Mutations in an antibody Fv against a Clostridioides difficile group II intron reverse transcriptase/maturase

Target sequence: MSIPFKDKIEKFLFSNGIVKQRSDNGKLEPIHRPQLLNRTDLEIVTIYNAELRGICNYYGLASNFNKLIYFNYLMEYSCLKTLAGKHRSKVSKIRAMYKDGTG

Starting Fv, numbered sequentially along each chain: VH: QVQLVQSGAEVKKPGSSVKVSCKASGGSFNDYAYSWVRQAPGQGLEWMGGITPTLDETNYAQKFQGRVTITADESTSTAYMELSSLRSEDTAVYYCARVHLWNVGDMFWGQGTLVTVSS VL: DIQMTQSPSSLSASVGDRVTITCRASQSIGSYLNWYQQKPGKAPKLLIYAASSLQSGVPSRFSGSGSGTDFTLTISSLQPEDFATYYCQQITILTWTFGQGTKVEIK

Modelled complex:
């Protein structure tokens, strides 16, 4: 797996508002996506899953997808924060709802 | 060449604390997540917690919440684990391990640090 | 919290035998599962990652299968150097969870 794949995924993450770089310490943070807040929960989850699959297919990474624990974490956490923002709730409560029902 | 070199064996008294270091060489420190796993004599592997420096994210196993502190120093490429209020059942080999954020197959384990807690 | 349950806890087998070790997750973990070999006095050695991917330098007699909740490590023809304890492990950025281990003894 080459380093350019990492750079392309990071570019996708930043350009789609999935992560930001904190100004105070330079660290990465998954963030909610305000443009999705008026969608149903199913639509939001479907969009994140389609993006995840689409990026991996576009870069020919389908067989390597299971190696990418970090990419999956960032997408999942951004999705959870988006759902939490929609419901005016906390990620921990959304995660509890998520474990069996939306999975 | 990836290496994780841990600090040396320690003998501690009950009630004290221990801080084990794990110095990484090879690769960029921020491309990895660092975990601590212990193994008591004759027992299985037990995850204690981990840190992802690029996220400033630290997570602890529930069993150790409140007694373990995991930190990282990017300038020295070193991860640390401190376990407080030691008891005899904390006698174990303590491993650090790192996993590449972009390739879970890029994983390396330190040599282990024996911590003996005896009165 | 995710629980990982290995079966069996121990087994004895002869050189050349096919050995199968199973691991069950308490909830779906997709394919985020590793298998390790550990010999006495040594750190764990990664054998299989992502449920079925063989680590570089690991003999092809080792294979992994499964997804979701049920996973299997197979040694197609047991060799003397395969005497060890084997662990499954769920891995995410947030948590690692190990199975309790399976000790393989060679007769």
């Amino acid at each position: 797996m080459s380093i350019p794949f990492k750079d392309k995924i990071e570019k996708f993450l930043f350009s789609n508002g999935i992560v930001k770089q904190r100004s105070d310490n330079g660290k990465l943070e998954p963030i909610h996506r305000p443009q999705l807040l008026n969608r149903t929960d199913l639509e939001i989850v479907t969009i994140y899953n389609a993006e995840l699959r689409g990026i991996c297919n576009y870069y020919g990474l389908a067989s390597n997808f299971n190696k990418l624990i970090y990419f999956n974490y960032l997408m999942e956490y951004s999705c959870l924060k988006t759902l939490a923002g929609k419901h005016r709730s906390k990620v921990s409560k959304i995660r509890a709802m998520y474990k069996d029902g939306t999975g | 060449q990836v290496q994780l070199v841990q600090s040396g064996a320690e003998v501690k008294k009950p009630g004290s604390s221990v801080k084990v270091s794990c110095k990484a060489s090879g690769g960029s420190f921020n491309d990895y997540a660092y975990s601590w796993v212990r193994q008591a004599p004759g027992q299985g592997l037990e995850w204690m917690g981990g840190i992802t420096p690029t996220l400033d994210e630290t997570n602890y196993a529930q069993k150790f919440q409140g007694r373990v502190t995991i930190t990282a120093d990017e300038s020295t490429s070193t991860a640390y684990m401190e376990l407080s209020s030691l008891r005899s059942e904390d006698t174990a080999v303590y491993y650090c391990a790192r996993v590449h954020l972009w390739n879970v197959g890029d994983m390396f384990w330190g040599q282990g640090t024996l911590v003996t807690v005896s009165s | 919290d995710i629980q990982m349950t290995q079966s069996p806890s121990s087994l004895s087998a002869s050189v050349g035998d096919r050995v199968t070790i199973t691991c069950r997750a308490s909830q779906s973990i997709g394919s985020y599962l590793n298998w390790y070999q550990q010999k006495p006095g040594k750190a764990p050695k990664l054998l299989i990652y992502a449920a079925s991917s063989l680590q570089s330098g690991v003999p092809s007699r080792f294979s992994g299968s499964g997804s979701g909740t049920d996973f299997t490590l197979t040694i197609s023809s047991l060799q003397p150097e395969d005497f060890a304890t084997y662990y499954c492990q769920q891995i995410t950025i947030l948590t690692w969870t190990f199975g309790q281990g399976t000790k393989v003894e060679i007769k």

All structures and changes in binding are computed predictions, and none has been checked by experiment.

1. Light-chain S31G removes a CDR-L1 serine side chain that rests against target N66. When it is introduced into the starting design, predicted binding improves. The glycine only grazes N66, so no added contact explains the gain, though it may give the loop more room. This candidate becomes the parent.

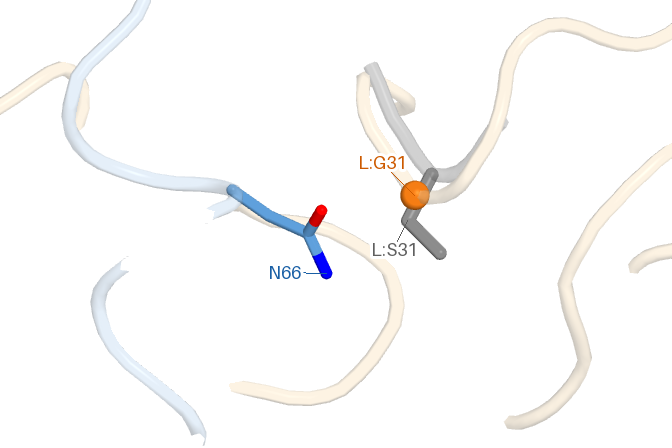
Light-chain S31G beside target N66, with the old side chain in gray, the new one in orange and target residues in blue. These views use one predicted model apiece and draw its polar contacts as dashes; some don't hold up in repeat predictions, and the text doesn't count them.

2. Heavy-chain L101Y replaces a CDR-H3 leucine that lies against target Y70 and shares a backbone hydrogen bond with it. The candidate is predicted to underperform the parent by a wide margin. No reliable binding arrangement emerges, leaving the cause unclear, and the mutation is dropped.

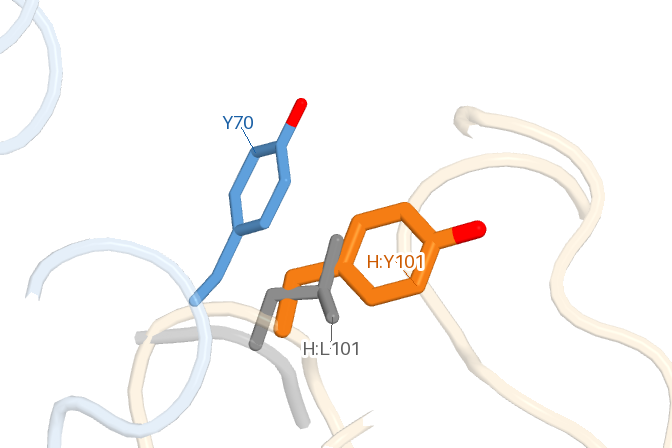
Heavy-chain L101Y and target Y70.

3. Heavy-chain P53L/L55P/N103D alters CDR-H2 and CDR-H3. P53 makes a backbone hydrogen bond to target K27, L55 contacts target L28, Y70 and Y73, and N103 skims target M1 and K67. The binder with these mutations is predicted to outbind the parent. L53 keeps the backbone bond, P55 sits against target P30 and Y73, and D103 hydrogen-bonds to target N66. Heavy-chain D56 gains a salt bridge with target K27, while heavy-chain D31 loses one with target K6. The relocated proline may shape CDR-H2 favorably, but no mutation is isolated. All three carry forward.

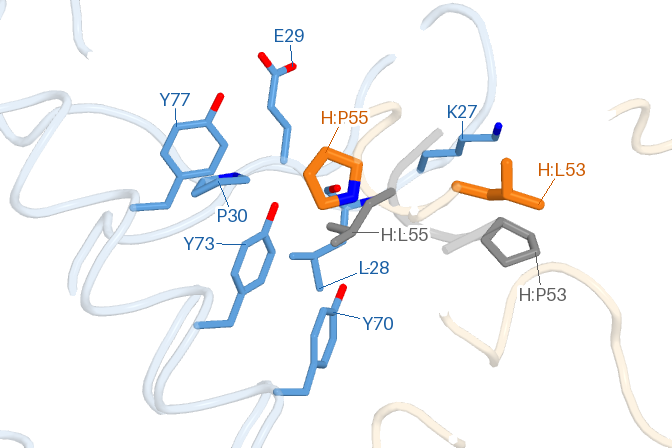
Heavy-chain L55P and P53L among target K27, L28, P30, Y70 and Y73.

4. Heavy-chain L101I/D103K is combined with light-chain G30E/Y49F. Heavy-chain L101 contacts target Y70 and D103 hydrogen-bonds to target N66, while light-chain G30 brushes target F65 and Y49 meets N66. With these mutations, predicted binding is greatly weakened. The complex cannot be modelled with confidence. A lysine near target K67 could be unfavorable, but this is conjecture, and the parent is retained.

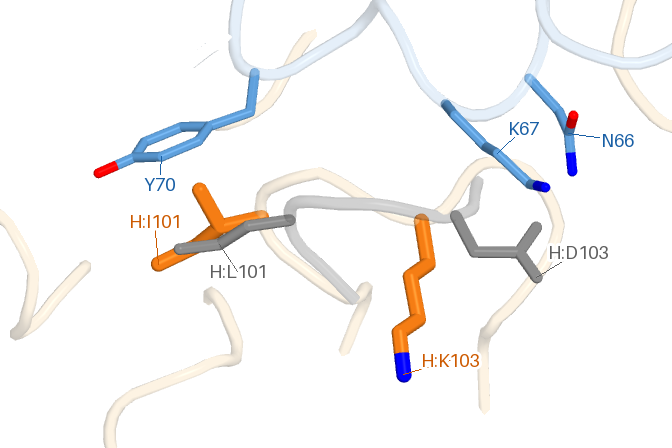
Heavy-chain D103K and L101I, laid onto the earlier design's pose, with target N66, K67 and Y70.

5. Heavy-chain N30E/T52L/D56Q/E57L falls mostly in CDR-H2. N30 and T52 lie at the fringes of target K27 and Y73 respectively, D56 forms the K27 salt bridge, and E57 hydrogen-bonds to target Y77. In the prediction, this candidate falls far behind the parent. L52 gains contact with target Y70 and Y73, but E30 makes no lasting contact, and the salt bridge and Y77 bond disappear. The added hydrophobic contact probably cannot repay these polar losses. The set is discarded.

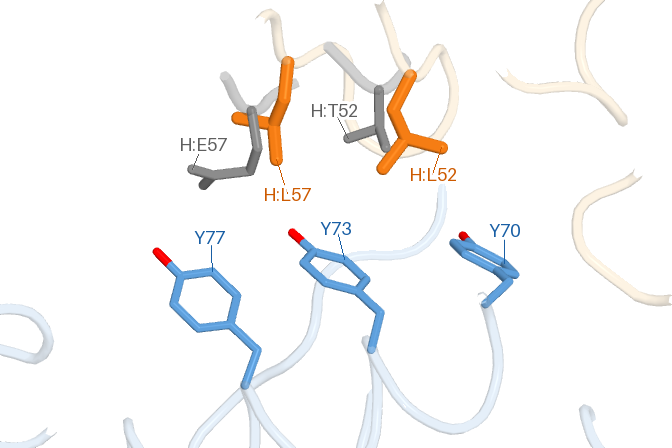
Heavy-chain E57L and T52L near target Y70, Y73 and Y77.

6. Heavy-chain L53E/W102K changes the leucine whose backbone bonds to target K27 and the tryptophan that spans target K6, I9, E10 and Y70. The resulting binder is predicted to underperform the parent severely. It has no dependable modelled pose. Lysine is plausibly a poor substitute for a broad aromatic ring on this helical surface, although L53E may also contribute. Neither is kept.

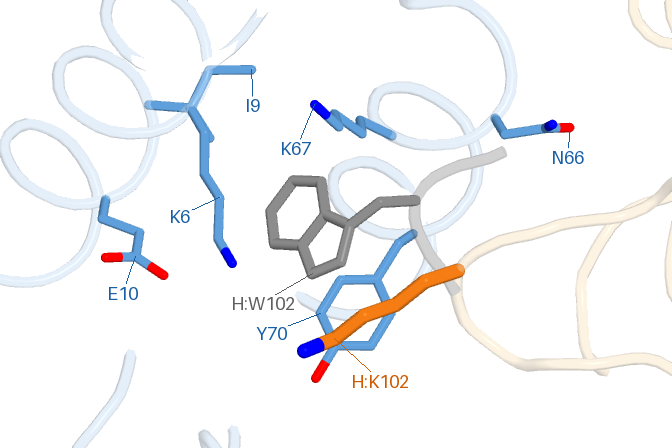
Heavy-chain W102K with target K6, I9, E10 and Y70.

7. Heavy-chain P55Y/V104I accompanies light-chain I93L/L94I. Heavy-chain P55 contacts target P30 and Y73, and V104 contacts target N66 and I69. In CDR-L3, I93 covers target I69, Y70 and Y73, and L94 meets Y73. Once the mutations are introduced, predicted binding drops sharply. The old contacts persist, with heavy-chain Y55 also reaching target E29 and light-chain I94 reaching target E76, Y77 and R95. However, heavy-chain T54 loses its contact with target K27 and its backbone bond to Y70, suggesting a disturbed CDR-H2. The parent stands.

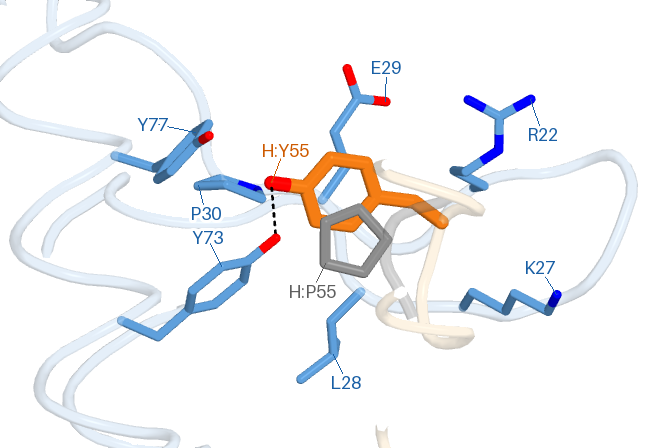
Heavy-chain P55Y near target E29, P30 and Y73.

8. Heavy-chain T54E/P55A/M107L is paired with light-chain Y32N. Heavy-chain T54 contacts target K27, L28 and Y70, P55 meets target P30 and Y73, and M107 has no consistent partner. Light-chain Y32 lies against target F65 and I69 and hydrogen-bonds to their backbones. The candidate is predicted to underperform the parent. The Fv repositions, heavy-chain E54 and A55 give up K27, L28 and P30, and light-chain N32 only skirts target N66 and N72. Lost packing in both chains may outweigh new salt bridges to target K6 and R22. The mutations are dropped.

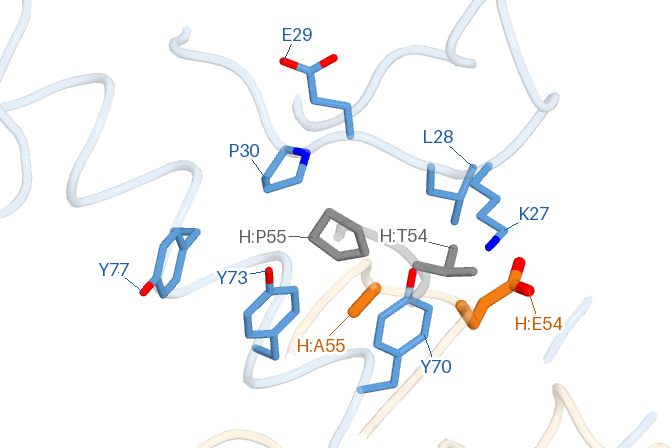
Heavy-chain P55A and T54E with target K27, L28, P30, Y70 and Y73.

9. Heavy-chain T52S and light-chain I93Y/L94W surround target Y73. Heavy-chain T52 grazes it, light-chain L94 rests on it, and light-chain I93 contacts it along with target I69 and Y70. The binder with these mutations is expected to bind far more weakly than the parent. It docks differently: light-chain Y93 and W94 keep Y73, but Y93 loses I69, heavy-chain S52 disengages, and heavy-chain P55 leaves target P30 and Y73. The larger rings may crowd this surface. The parent is unchanged.

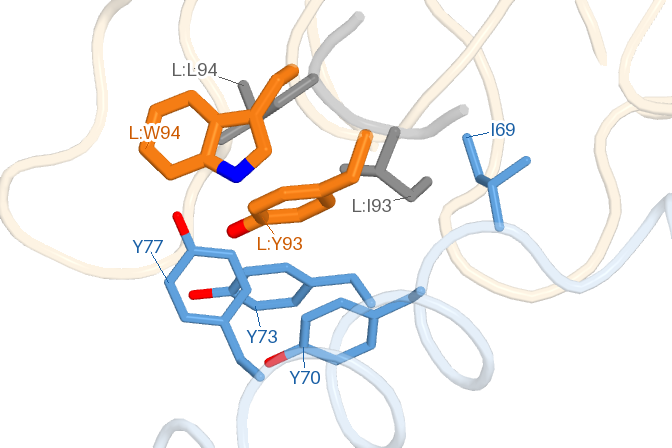
Light-chain I93Y and L94W facing target I69, Y70 and Y73.

10. Heavy-chain T54Q is combined with light-chain Y49P. The threonine contacts target K27 and L28 and makes a backbone hydrogen bond to target Y70, while the framework tyrosine lies against target N66. When the pair is introduced, predicted binding improves. Heavy-chain Q54 keeps K27 and Y70 and adds a hydrogen bond to the L28 backbone, and heavy-chain D103 gains a salt bridge with target K67. Light-chain P49 largely withdraws from N66, and light-chain Y32 loses its bonds to the target backbone. Glutamine's longer amide plausibly suits the target strand, though the effects are not separated. Both carry forward.

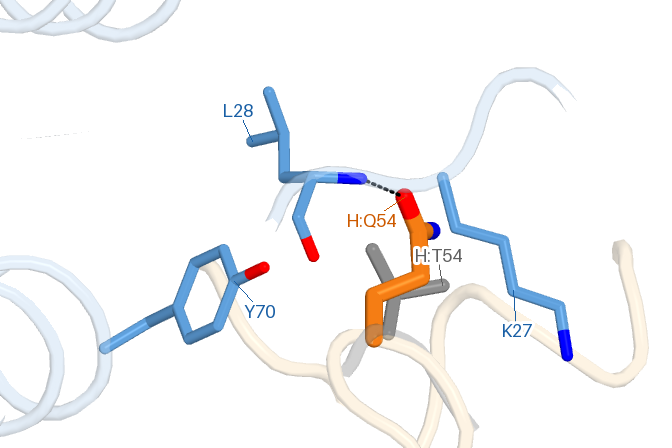
Heavy-chain T54Q with target K27, L28 and Y70.

11. Heavy-chain P55I/V104H replaces the proline now touching target P30, Y73 and Y77, and the valine that contacts target N66 and I69. The candidate is predicted to underperform the parent substantially. H104 preserves the valine's contacts, but I55 trades P30 and Y77 for target Y70, and heavy-chain Q54 loses its hold on target K27, L28 and Y70. This suggests that the proline helps position its neighbor. The pair is discarded.

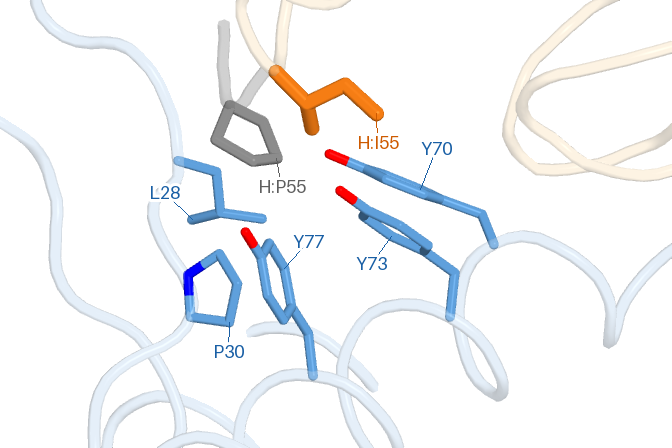
Heavy-chain P55I among target P30, Y70, Y73 and Y77.

12. Heavy-chain N30Y/H100M/L101M/V104S alters CDR-H1 and CDR-H3. N30 brushes target K27, H100 contacts target M1, L101 contacts target Y70, and V104 lies against target N66 and I69. This binder is predicted to trail the parent. Y30 settles against K27, M101 keeps Y70, and S104 adds a hydrogen bond to N66. However, M100 disengages and heavy-chain L53 loses its backbone bond to K27. These losses, or the reduced hydrophobic bulk at heavy-chain 104, may be responsible. None is kept.

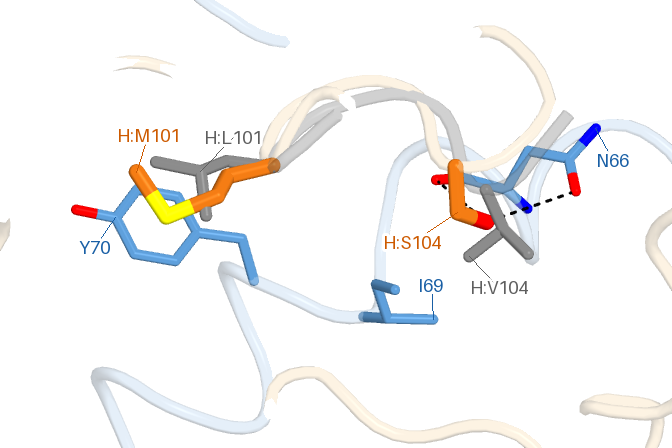
Heavy-chain V104S and L101M with target N66, I69 and Y70.

13. Heavy-chain P55L/D56Q restores the original leucine in place of the proline contacting target P30, Y73 and Y77, and replaces the aspartate paired with target K27. With these changes, predicted binding is weakened. L55 contacts target Y70 and Y73, while Q56 touches K27 and hydrogen-bonds to target R22 and N25. The neutral bonds apparently do not make up for the lost salt bridge and altered loop packing. The parent is retained.

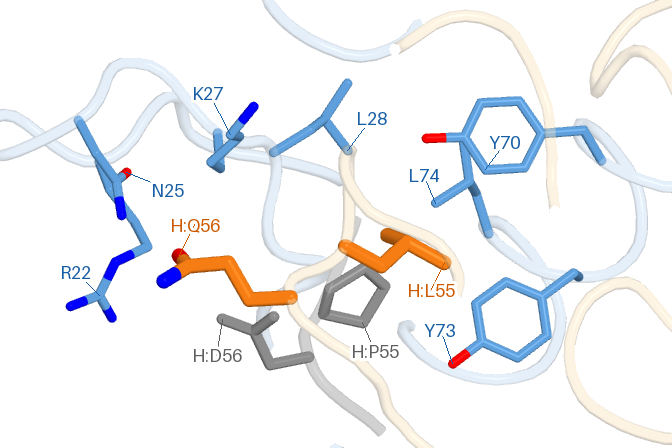
Heavy-chain P55L and D56Q with target R22, N25, K27, Y70 and Y73.

14. Heavy-chain P55T/D56N places small, neutral polar residues at the same sites, where the parent contacts target P30, Y73, Y77 and K27. The candidate is computed to perform far below the parent. T55 keeps P30 and hydrogen-bonds to Y73, but N56 makes no stable contact and heavy-chain Q54 loses K27 and target Y70. Asparagine resembles aspartate in shape, so the missing charge may matter, as may the missing proline. Both are dropped.

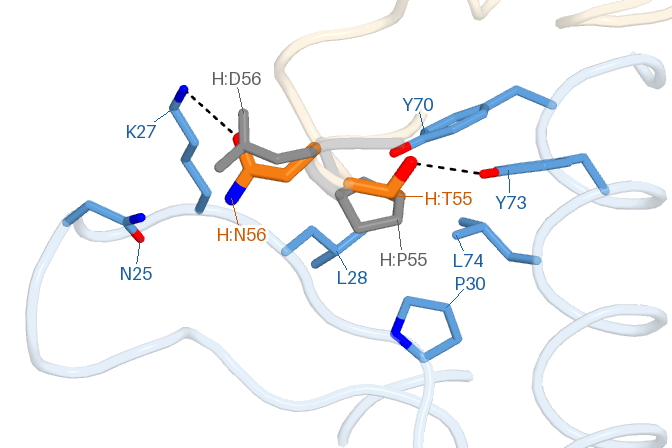
Heavy-chain P55T and D56N near target K27, P30, Y70 and Y73.

15. Heavy-chain Q54R/V104I changes the glutamine engaging target K27, L28 and Y70, and the valine against target N66 and I69. The binder with this pair is predicted to underperform the parent greatly. I104 reproduces the valine's contacts. R54 keeps the Y70 backbone bond but leaves the strand, forming a salt bridge with target E10 close to positively charged target K6. Repulsion and the lost L28 bond are plausible costs. The parent stands.

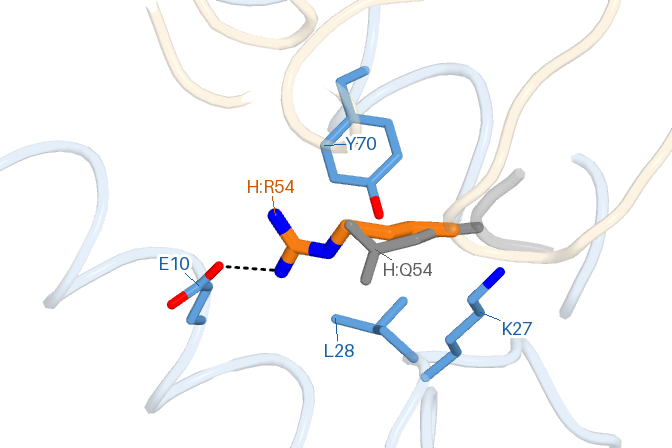
Heavy-chain Q54R with target E10, K27, L28 and Y70.

16. Heavy-chain L101Y returns in the current parent, where the leucine still contacts target Y70. When it is introduced, predicted binding is essentially unchanged. The tyrosine also lies against Y70. The contrast with candidate 2 suggests that tolerance depends on the surrounding sequence, though the contacts do not show how. The parent keeps its leucine.

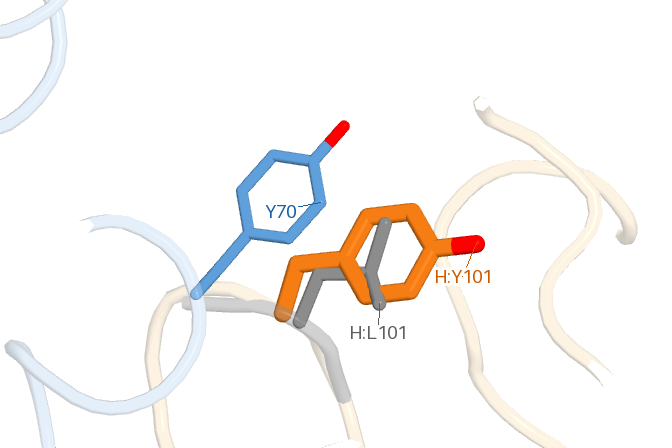
Heavy-chain L101Y beside target Y70.

17. Heavy-chain T52F/L53Y/D56Q alters CDR-H2, where T52 skims target Y73, the L53 backbone bonds to target K27, and D56 forms a salt bridge with K27. The candidate is predicted to fall well short of the parent. F52 contacts Y73 and Y53 contacts K27 and target Y70, but the Fv moves, Q56 disengages, and heavy-chain Q54 loses its hydrogen bonds. Added bulk and lost charge may together unseat the loop. The set is discarded.

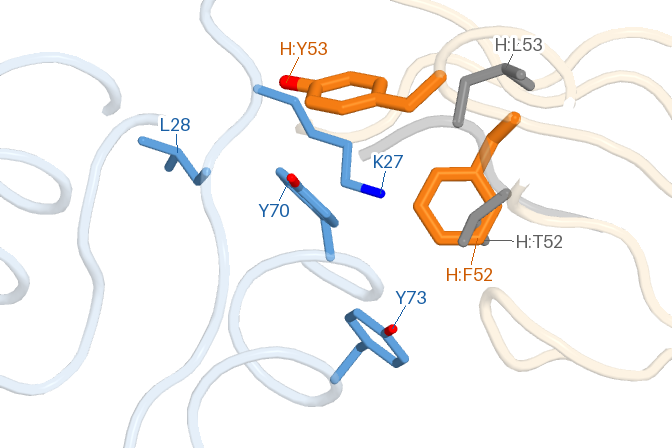
Heavy-chain L53Y and T52F near target K27, Y70 and Y73.

18. Heavy-chain E57D/L101Y is combined with light-chain S53D/L94R. Heavy-chain E57 hydrogen-bonds to target Y77 and L101 contacts target Y70, while light-chain S53 grazes target N66 and L94 meets target Y73. The binder with these mutations is predicted to outbind the parent. Heavy-chain D57 now hydrogen-bonds to Y73, Y101 keeps Y70, and light-chain D53 hydrogen-bonds to N66. Light-chain R94 retains Y73 and reaches target R95 despite their like charges. Since L101Y alone is neutral, the new polar bonds may underlie the gain, but neither is isolated. All four are kept.

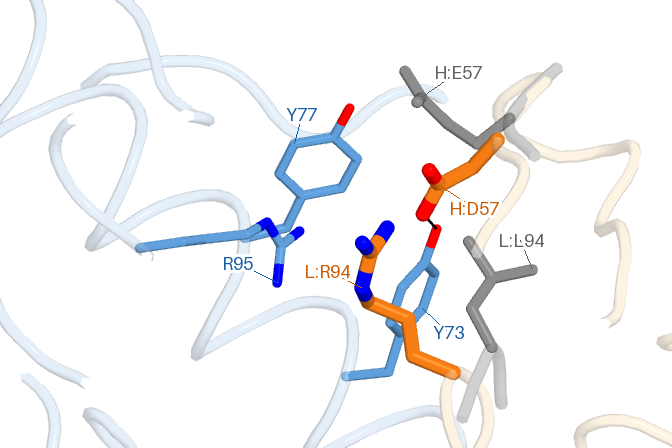
Heavy-chain E57D and light-chain L94R with target Y73, Y77 and R95.

Candidate 18 is the best design overall, with a confidently modelled interface and much stronger predicted binding than the start. It carries heavy-chain P53L/T54Q/L55P/E57D/L101Y/N103D and light-chain S31G/Y49P/S53D/L94R.

Final sequence: VH: QVQLVQSGAEVKKPGSSVKVSCKASGGSFNDYAYSWVRQAPGQGLEWMGGITLQPDDTNYAQKFQGRVTITADESTSTAYMELSSLRSEDTAVYYCARVHYWDVGDMFWGQGTLVTVSS VL: DIQMTQSPSSLSASVGDRVTITCRASQSIGGYLNWYQQKPGKAPKLLIPAASDLQSGVPSRFSGSGSGTDFTLTISSLQPEDFATYYCQQITIRTWTFGQGTKVEIK

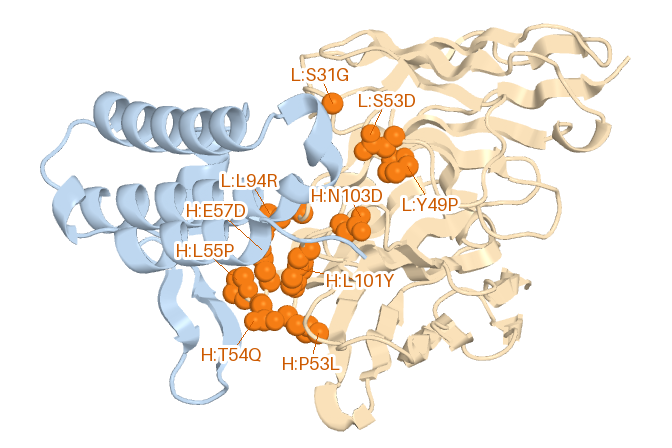
The final complex, with the target in pale blue, the binder in pale orange and side chains that differ from the start as orange spheres.

The predictions favor a binder that covers target I69, Y70 and Y73 while holding the K27–P30 strand with CDR-H2. In the heavy chain, this means a neutral amide at 54 to bond with the target L28 backbone, proline at 55 against target P30 and Y73, and an acid at 56 to pair with target K27. Small polar residues at 52 and 57 hydrogen-bond to Y73. In CDR-H3, the favored residues are tryptophan at 102 across target K6, I9, E10 and Y70, and valine at 104 against target N66 and I69. Position 101 accepts leucine or, in the later background, tyrosine.

In the light chain, the predictions favor glycine at 31, tyrosine at 32 along the target F65–N72 helix, isoleucine at 93 over target I69, Y70 and Y73, and a hydrogen-bond acceptor at 53 for target N66.

They disfavor replacing heavy-chain P55, neutralizing heavy-chain D56, placing a charge at heavy-chain 54, and adding bulk at heavy-chain 52 or large rings at light-chain 93 and 94. Most of these preferences are inferred from combined mutations. Extra contacts are generally not predicted to help when they come at the cost of CDR-H2's hold on the target strand.